Minibinder variants against phosphocarrier protein HPr

The target was phosphocarrier protein HPr from Lysinibacillus sphaericus.

Target sequence: MKTQQFTVIDPLGIHARPASQLVAKATPFASAIEVRTEEKAANLKSILGVMGLALKQGSQFTLYVEGEDEDQAFEALATLLTEMGLAQ

Starting binder sequence: DKEARRLKRIISRYIRKIVRRQKENPGLFERVKGKLTPEAAEYYEVILETLGGNTSDAVIKQNFSGLSEKELAKIVRILARIVEVQEAALQ

This is the structural model for those sequences.
């Protein structure tokens, strides 16, 4: 299991385009992948779930990854979040 | 429980309708996005981008994981508005 806390830095939050990119990146991995806040959790392979989190600039969330390919999945998603300028 | 299943069925039906109409009318999103709230336009866009290639029951059901009844009801309202605006544009 791998986890890391992030803070959303994108002024528009996690909106349609980055949400779609995150879901597309997560989908091929076998691992379970979640984004969790204090109130909610969403399966990162679910576009409706991600949109429903309504993460805004300044929101804190934890990336949760567990499975046989968790190291690869975690690295890929953490890199995407930071390289896209979405979160730190 | 029973209400959540009903809402999921409605969402699935709306997603399929939205995707089908878009496939039949490729410029439809661009024609109607100005009549939608920014939030509804975002839902339309992500549905096309992530679900436009596969609207099977299995794929759509995956997307309900972890959603509360309140969240499902909100999604129903958003998708219903998209369907309504598509309908008006196609008449």
């Amino acid at each position: 299991m791998k986890t890391q806390q992030f803070t959303v830095i994108d002024p528009l939050g996690i909106h349609a385009r980055p949400a779609s990119q995150l879901v597309a990146k997560a989908t091929p991995f076998a691992s379970a992948i979640e984004v969790r806040t204090e109130e909610k959790a969403a399966n990162l392979k679910s576009i409706l779930g991600v949109m429903g989190l309504a993460l805004k600039q300044g929101s804190q969330f934890t990336l949760y990854v567990e499975g046989e390919d968790e190291d690869q999945a975690f690295e890929a998603l953490a890199t995407l979040l930071t390289e896209m300028g979405l979160a730190q | 429980d029973k209400e959540a299943r009903r809402l999921k069925r409605i969402i699935s039906r709306y997603i399929r309708k939205i995707v089908r109409r878009q496939k039949e009318n490729p410029g439809l999103f661009e024609r109607v996005k100005g009549k939608l709230t920014p939030e509804a336009a975002e839902y339309y866009e992500v549905i096309l981008e992530t679900l436009g290639g596969n609207t099977s029951d299995a794929v759509i059901k995956q997307n309900f994981s972890g959603l509360s009844e309140k969240e499902l009801a909100k999604i129903v309202r958003i998708l219903a508005r998209i369907v309504e605006v598509q309908e008006a544009a196609l008449q």

All structures and binding effects were predicted by computation, and none was measured experimentally.

1. With E42D and V46A, the variant was predicted to bind far more tightly than the starting design. On binder helix 3, Glu42 had packed only against target Ala16. The shorter Asp42 also reached target His15 and Met51 and hydrogen-bonded to the Ala16 backbone. Binder Ala46 kept the valine's contacts with target Ala16, Ile47 and Met51. Smaller side chains may have let the helix sit closer, though neither replacement was tested alone. This variant became the parent, the best design so far and the basis for comparison.

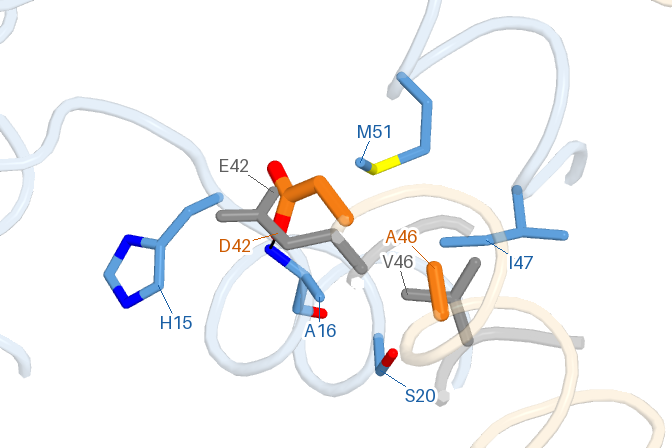
Replacements V46A and E42D near target His15, Ala16, Ile47 and Met51, with old side chains gray, new ones orange and target residues blue. Only one of the repeated predictions is pictured each time, with dashes for its possible hydrogen bonds; only those that persist from model to model count as bonds in the text.

2. I11W, in binder helix 1, gave a variant predicted to bind far more weakly. The isoleucine had only grazed target Leu48, whereas tryptophan packed against it. However, binder Asn63 lost its packing with that leucine, and binder Asp42 lost target His15. The bulky ring probably disturbed the surrounding fit. The parent was retained.

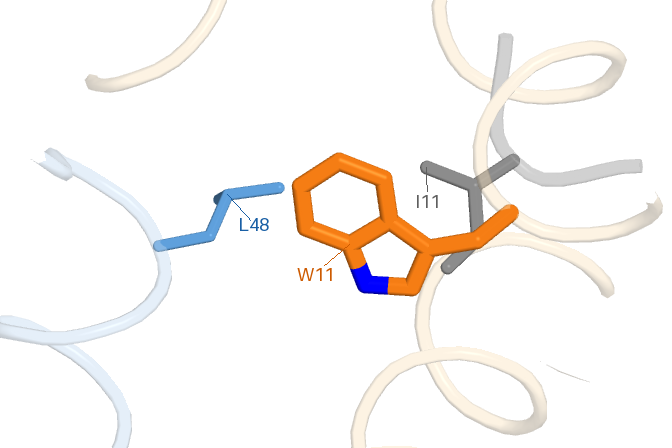
I11W beside target Leu48.

3. The E49L variant was predicted to bind much more tightly. On binder helix 3, the glutamate had made only marginal contact with target Arg17 and Ser20, while leucine packed against both. Despite the arginine's positive charge, this spot appeared to suit a nonpolar side chain, which can lie along the arginine's hydrocarbon stem. E49L was carried forward.

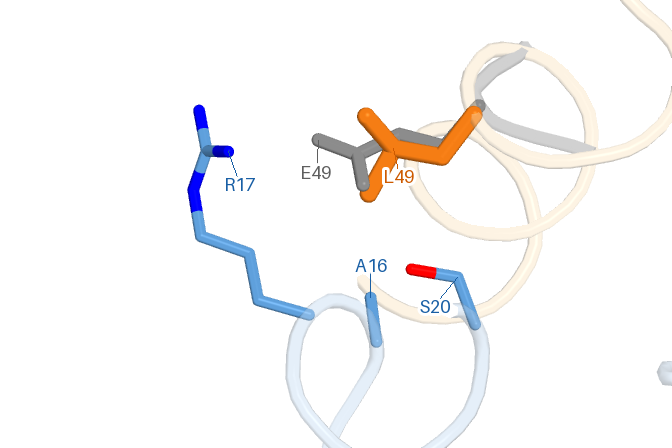
E49L with target Ala16, Arg17 and Ser20.

4. Combining D42W, A46L and S65N made predicted binding far weaker. Binder Trp42 kept the aspartate's packing partners but lost the hydrogen bond to target Ala16. Binder Leu46 still touched target Ile47 but traded Ala16 and Met51 for Ala19, Ser20 and Val50, suggesting that it did not fit the alanine's space. Binder loop position 65 only brushed the target with either side chain. Crowding along helix 3 was a plausible cause, and the parent was kept.

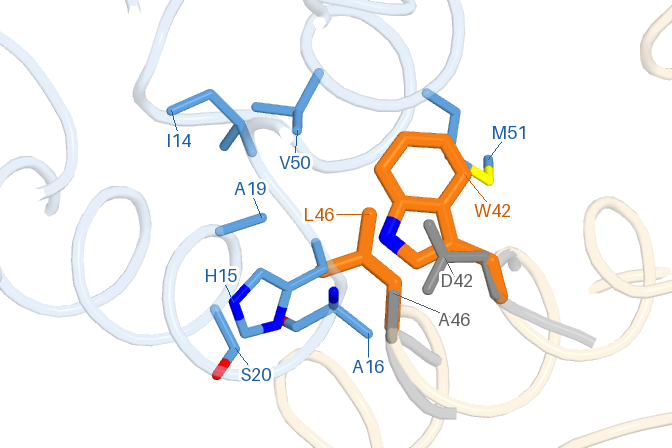
A46L and D42W among target His15, Ala16, Ala19, Ser20, Val50 and Met51.

5. D42L with F64V left predicted binding about the same. Binder Leu42 only skimmed target His15, Ala16 and Met51 and could not form the aspartate's hydrogen bond. In binder helix 4, Val64 touched target Leu48 lightly, as the phenylalanine had. The hydrogen bond therefore seemed dispensable, unless F64V offset its loss. Neither replacement was adopted.

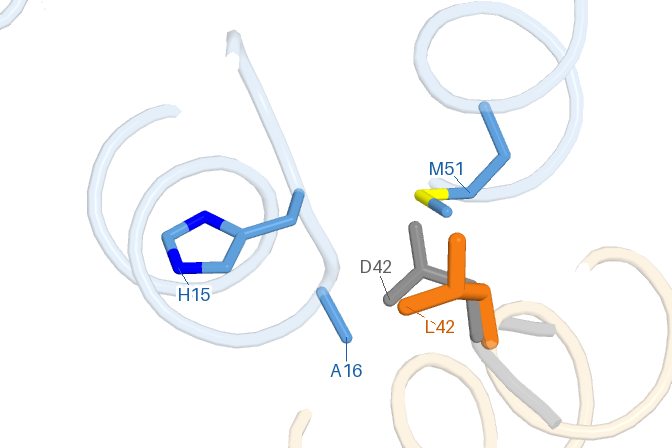
D42L facing target His15, Ala16 and Met51.

6. A variant carrying T50I, Q62Y and L67N was predicted to bind far more weakly. Binder Ile50 kept target Ile47 but lost Ser20, and binder Tyr62 remained peripheral. In a binder loop, Leu67 had grazed target Leu48 and Gly49, whereas the asparagine hydrogen-bonded to the backbones of target Ala41 and Gly49. The binder shifted, separating its Ala46 from target Ala16 and its Leu49 from target Arg17 and Ser20. The new bonds apparently did not repay that lost packing, and the parent stood.

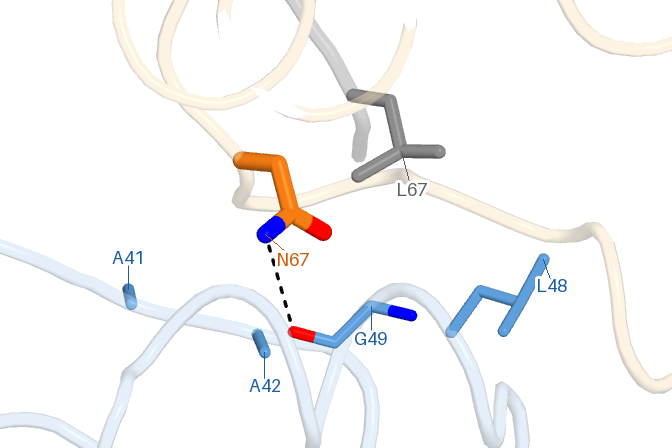
L67N near target Ala41, Ala42, Leu48 and Gly49.

7. With Y43L and E45A, both in helix 3, the binder was predicted to bind more weakly. Binder Tyr43 had packed against target Leu48 and Met51 and hydrogen-bonded to the Gly52 backbone; leucine kept only Met51. Binder Ala45 gave up the glutamate's salt bridge to target Arg17 and most of its contact with Ala16. Either loss could have mattered, and both replacements were dropped.

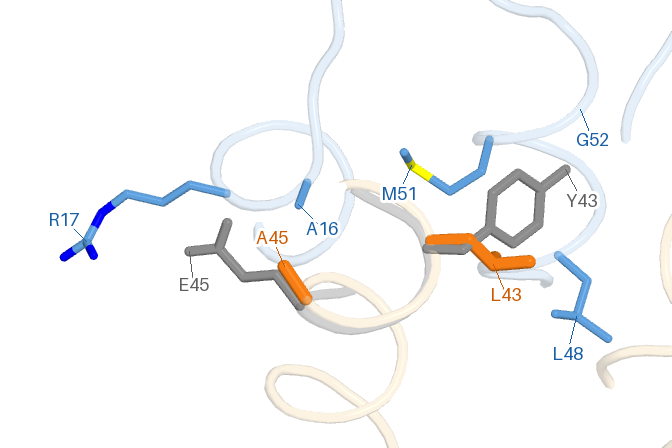
Y43L and E45A with target Ala16, Arg17, Leu48, Met51 and Gly52.

8. T50Y alone weakened predicted binding. On binder helix 3, Thr50 had rested against target Ser20 and Ile47. Tyrosine kept Ile47, reached target Val23 and Ala24, and hydrogen-bonded to target Thr27. Meanwhile, binder Asp42 lost target His15 and binder Leu49 lost target Ser20, so accommodating the ring may have cost more than its new contacts returned. The parent was unchanged.

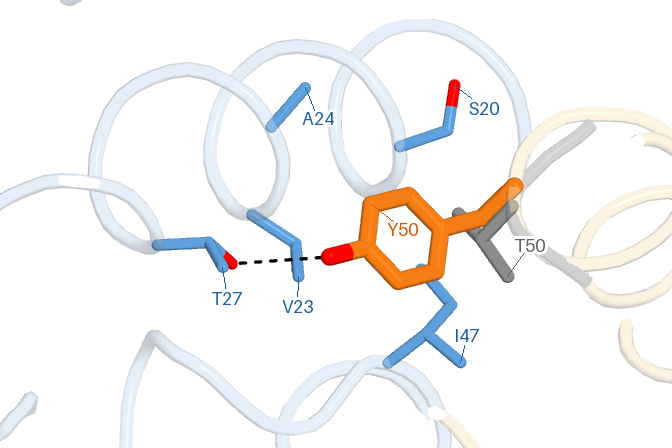
T50Y among target Ser20, Val23, Ala24, Thr27 and Ile47.

9. Together, I15Y, D42L and T50L produced a variant predicted to bind much more weakly. In the parent, Ile15 on helix 1 had lightly touched target Leu48, while binder Asp42 and Thr50 packed directly into the interface. The variant could not be placed reliably on the target, so no new contacts were available to explain the result. It was set aside.

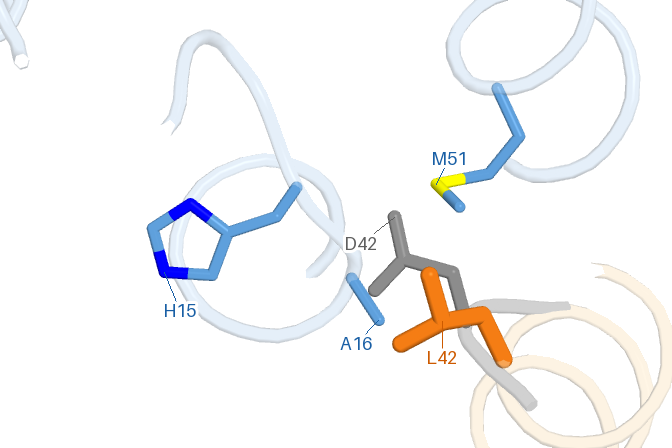
D42L shown with target His15, Ala16 and Met51.

10. The R16K variant was predicted to bind about as tightly as the parent. Neither arginine nor lysine at this site on binder helix 1 made persistent contact with the target, and the positive charge was conserved. The parent kept its arginine.

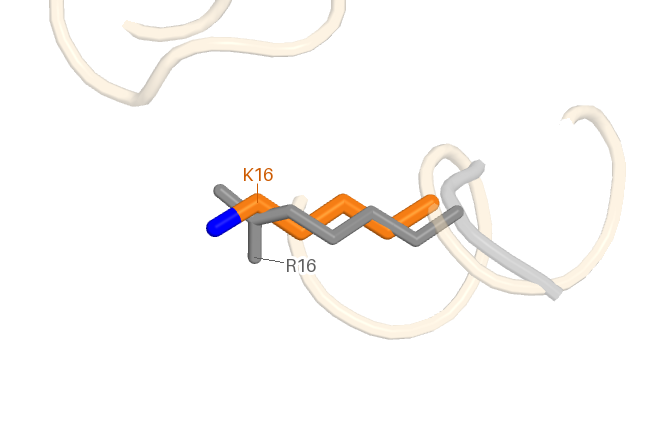
R16K on the binder, with no target residue near enough to draw.

11. After A4V, F64M and I75V, the binder was predicted to bind more tightly. Its position 4, in helix 1, still had no stable target contact. Binder Met64 brushed target Ser46 as well as Leu48, and binder Val75, in helix 5, packed against Leu48 as the isoleucine had. Nearby, binder Asn63 exchanged its earlier contacts with target Leu48 for a hydrogen bond between their backbones and gained packing with target Ile47. Binder Ser65 also gained a hydrogen bond to target Asn43. Subtle repacking may have been responsible, but no single replacement could be credited. All three entered the new parent.

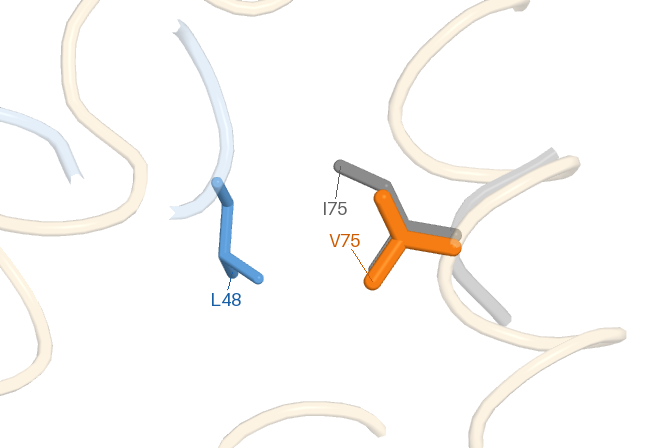
I75V beside target Leu48.

12. Y43M and Q62D yielded a variant predicted to bind more weakly. Binder Met43 preserved packing with target Leu48 and Met51 but lacked the tyrosine's hydrogen bond to Gly52. In binder helix 4, Gln62 had packed against target Lys45, which the shorter aspartate scarcely reached despite its complementary charge. Both changes may have contributed, and neither was kept.

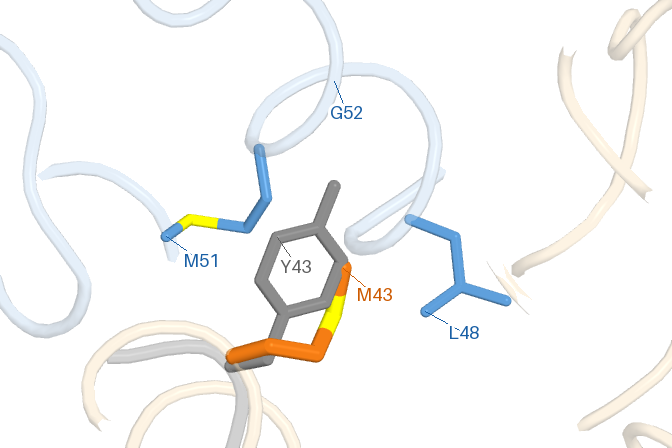
Y43M near target Leu48, Met51 and Gly52.

13. Pairing I15Y with A46M made predicted binding far weaker. Binder Tyr15 turned a glancing contact with target Leu48 into packing, and binder Met46 retained target Ala16, Ile47 and Met51. However, binder Tyr43 lost its hydrogen bond to target Gly52, and binder Leu49 and Gln62 lost target Ser20 and Lys45, respectively. Added bulk at either site may have pushed these partners apart. The parent was retained.

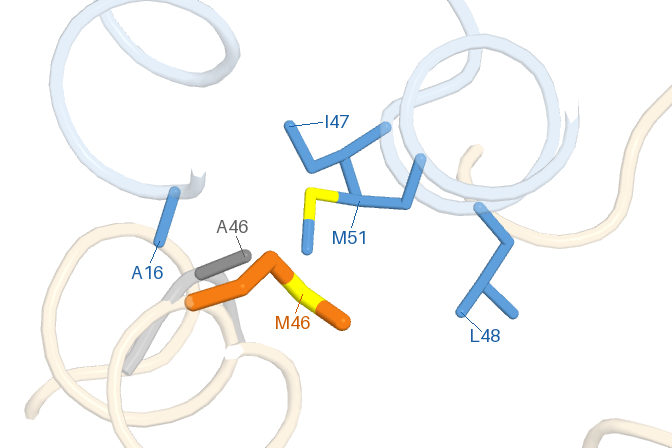
A46M among target Ala16, Ile47, Leu48 and Met51.

14. With R31K, T50V and Q62R, predicted binding was essentially unchanged. Position 31, in binder helix 2, made no lasting target contact before or after. Binder Val50, similar in shape to threonine, kept target Ile47 and added Ser20, while binder Arg62 kept target Lys45 and added Thr27. The extra contacts brought no evident benefit, so the parent was kept.

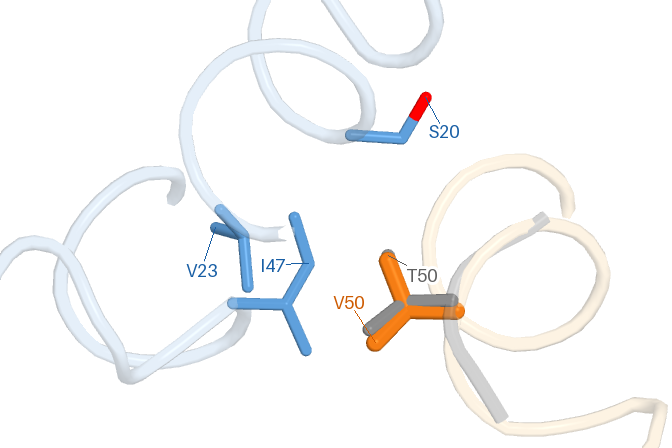
T50V with target Ser20, Val23 and Ile47.

The best design overall was variant 11, which carried A4V, E42D, V46A, E49L, F64M and I75V. Its interface was modelled with confidence, and it was predicted to bind far more tightly than the starting design.

Final binder sequence: DKEVRRLKRIISRYIRKIVRRQKENPGLFERVKGKLTPEAADYYEAILLTLGGNTSDAVIKQNMSGLSEKELAKVVRILARIVEVQEAALQ

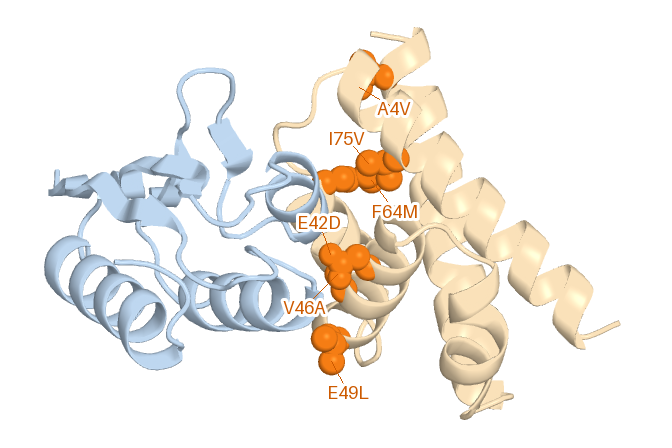
The final complex, with the target pale blue, the binder pale orange and side chains that differ from the start as orange spheres.

The predictions favored a binder whose helix 3 fitted closely against target Ala16, Ile47 and Met51. The clearest single preference was leucine over glutamate at binder position 49, against target Arg17 and Ser20. Evidence mostly from combined replacements supported binder Ala46, a compact threonine or valine at 50, and aspartate at 42, where leucine also appeared tolerable. It likewise favored keeping binder Tyr43, which combined packing with a hydrogen bond to target Gly52, and possibly binder Glu45 opposite target Arg17. Beyond that helix, the best model used polar binder Asn63 and Ser65 to hydrogen-bond with target Ser46 to Leu48 and Asn43, respectively, and nonpolar binder Leu67 and Val75 to cover target Leu48. The predictions disfavored large aromatics at binder positions 11 and 50, and combinations that added bulk at 15 or 46, even when those side chains made new contacts.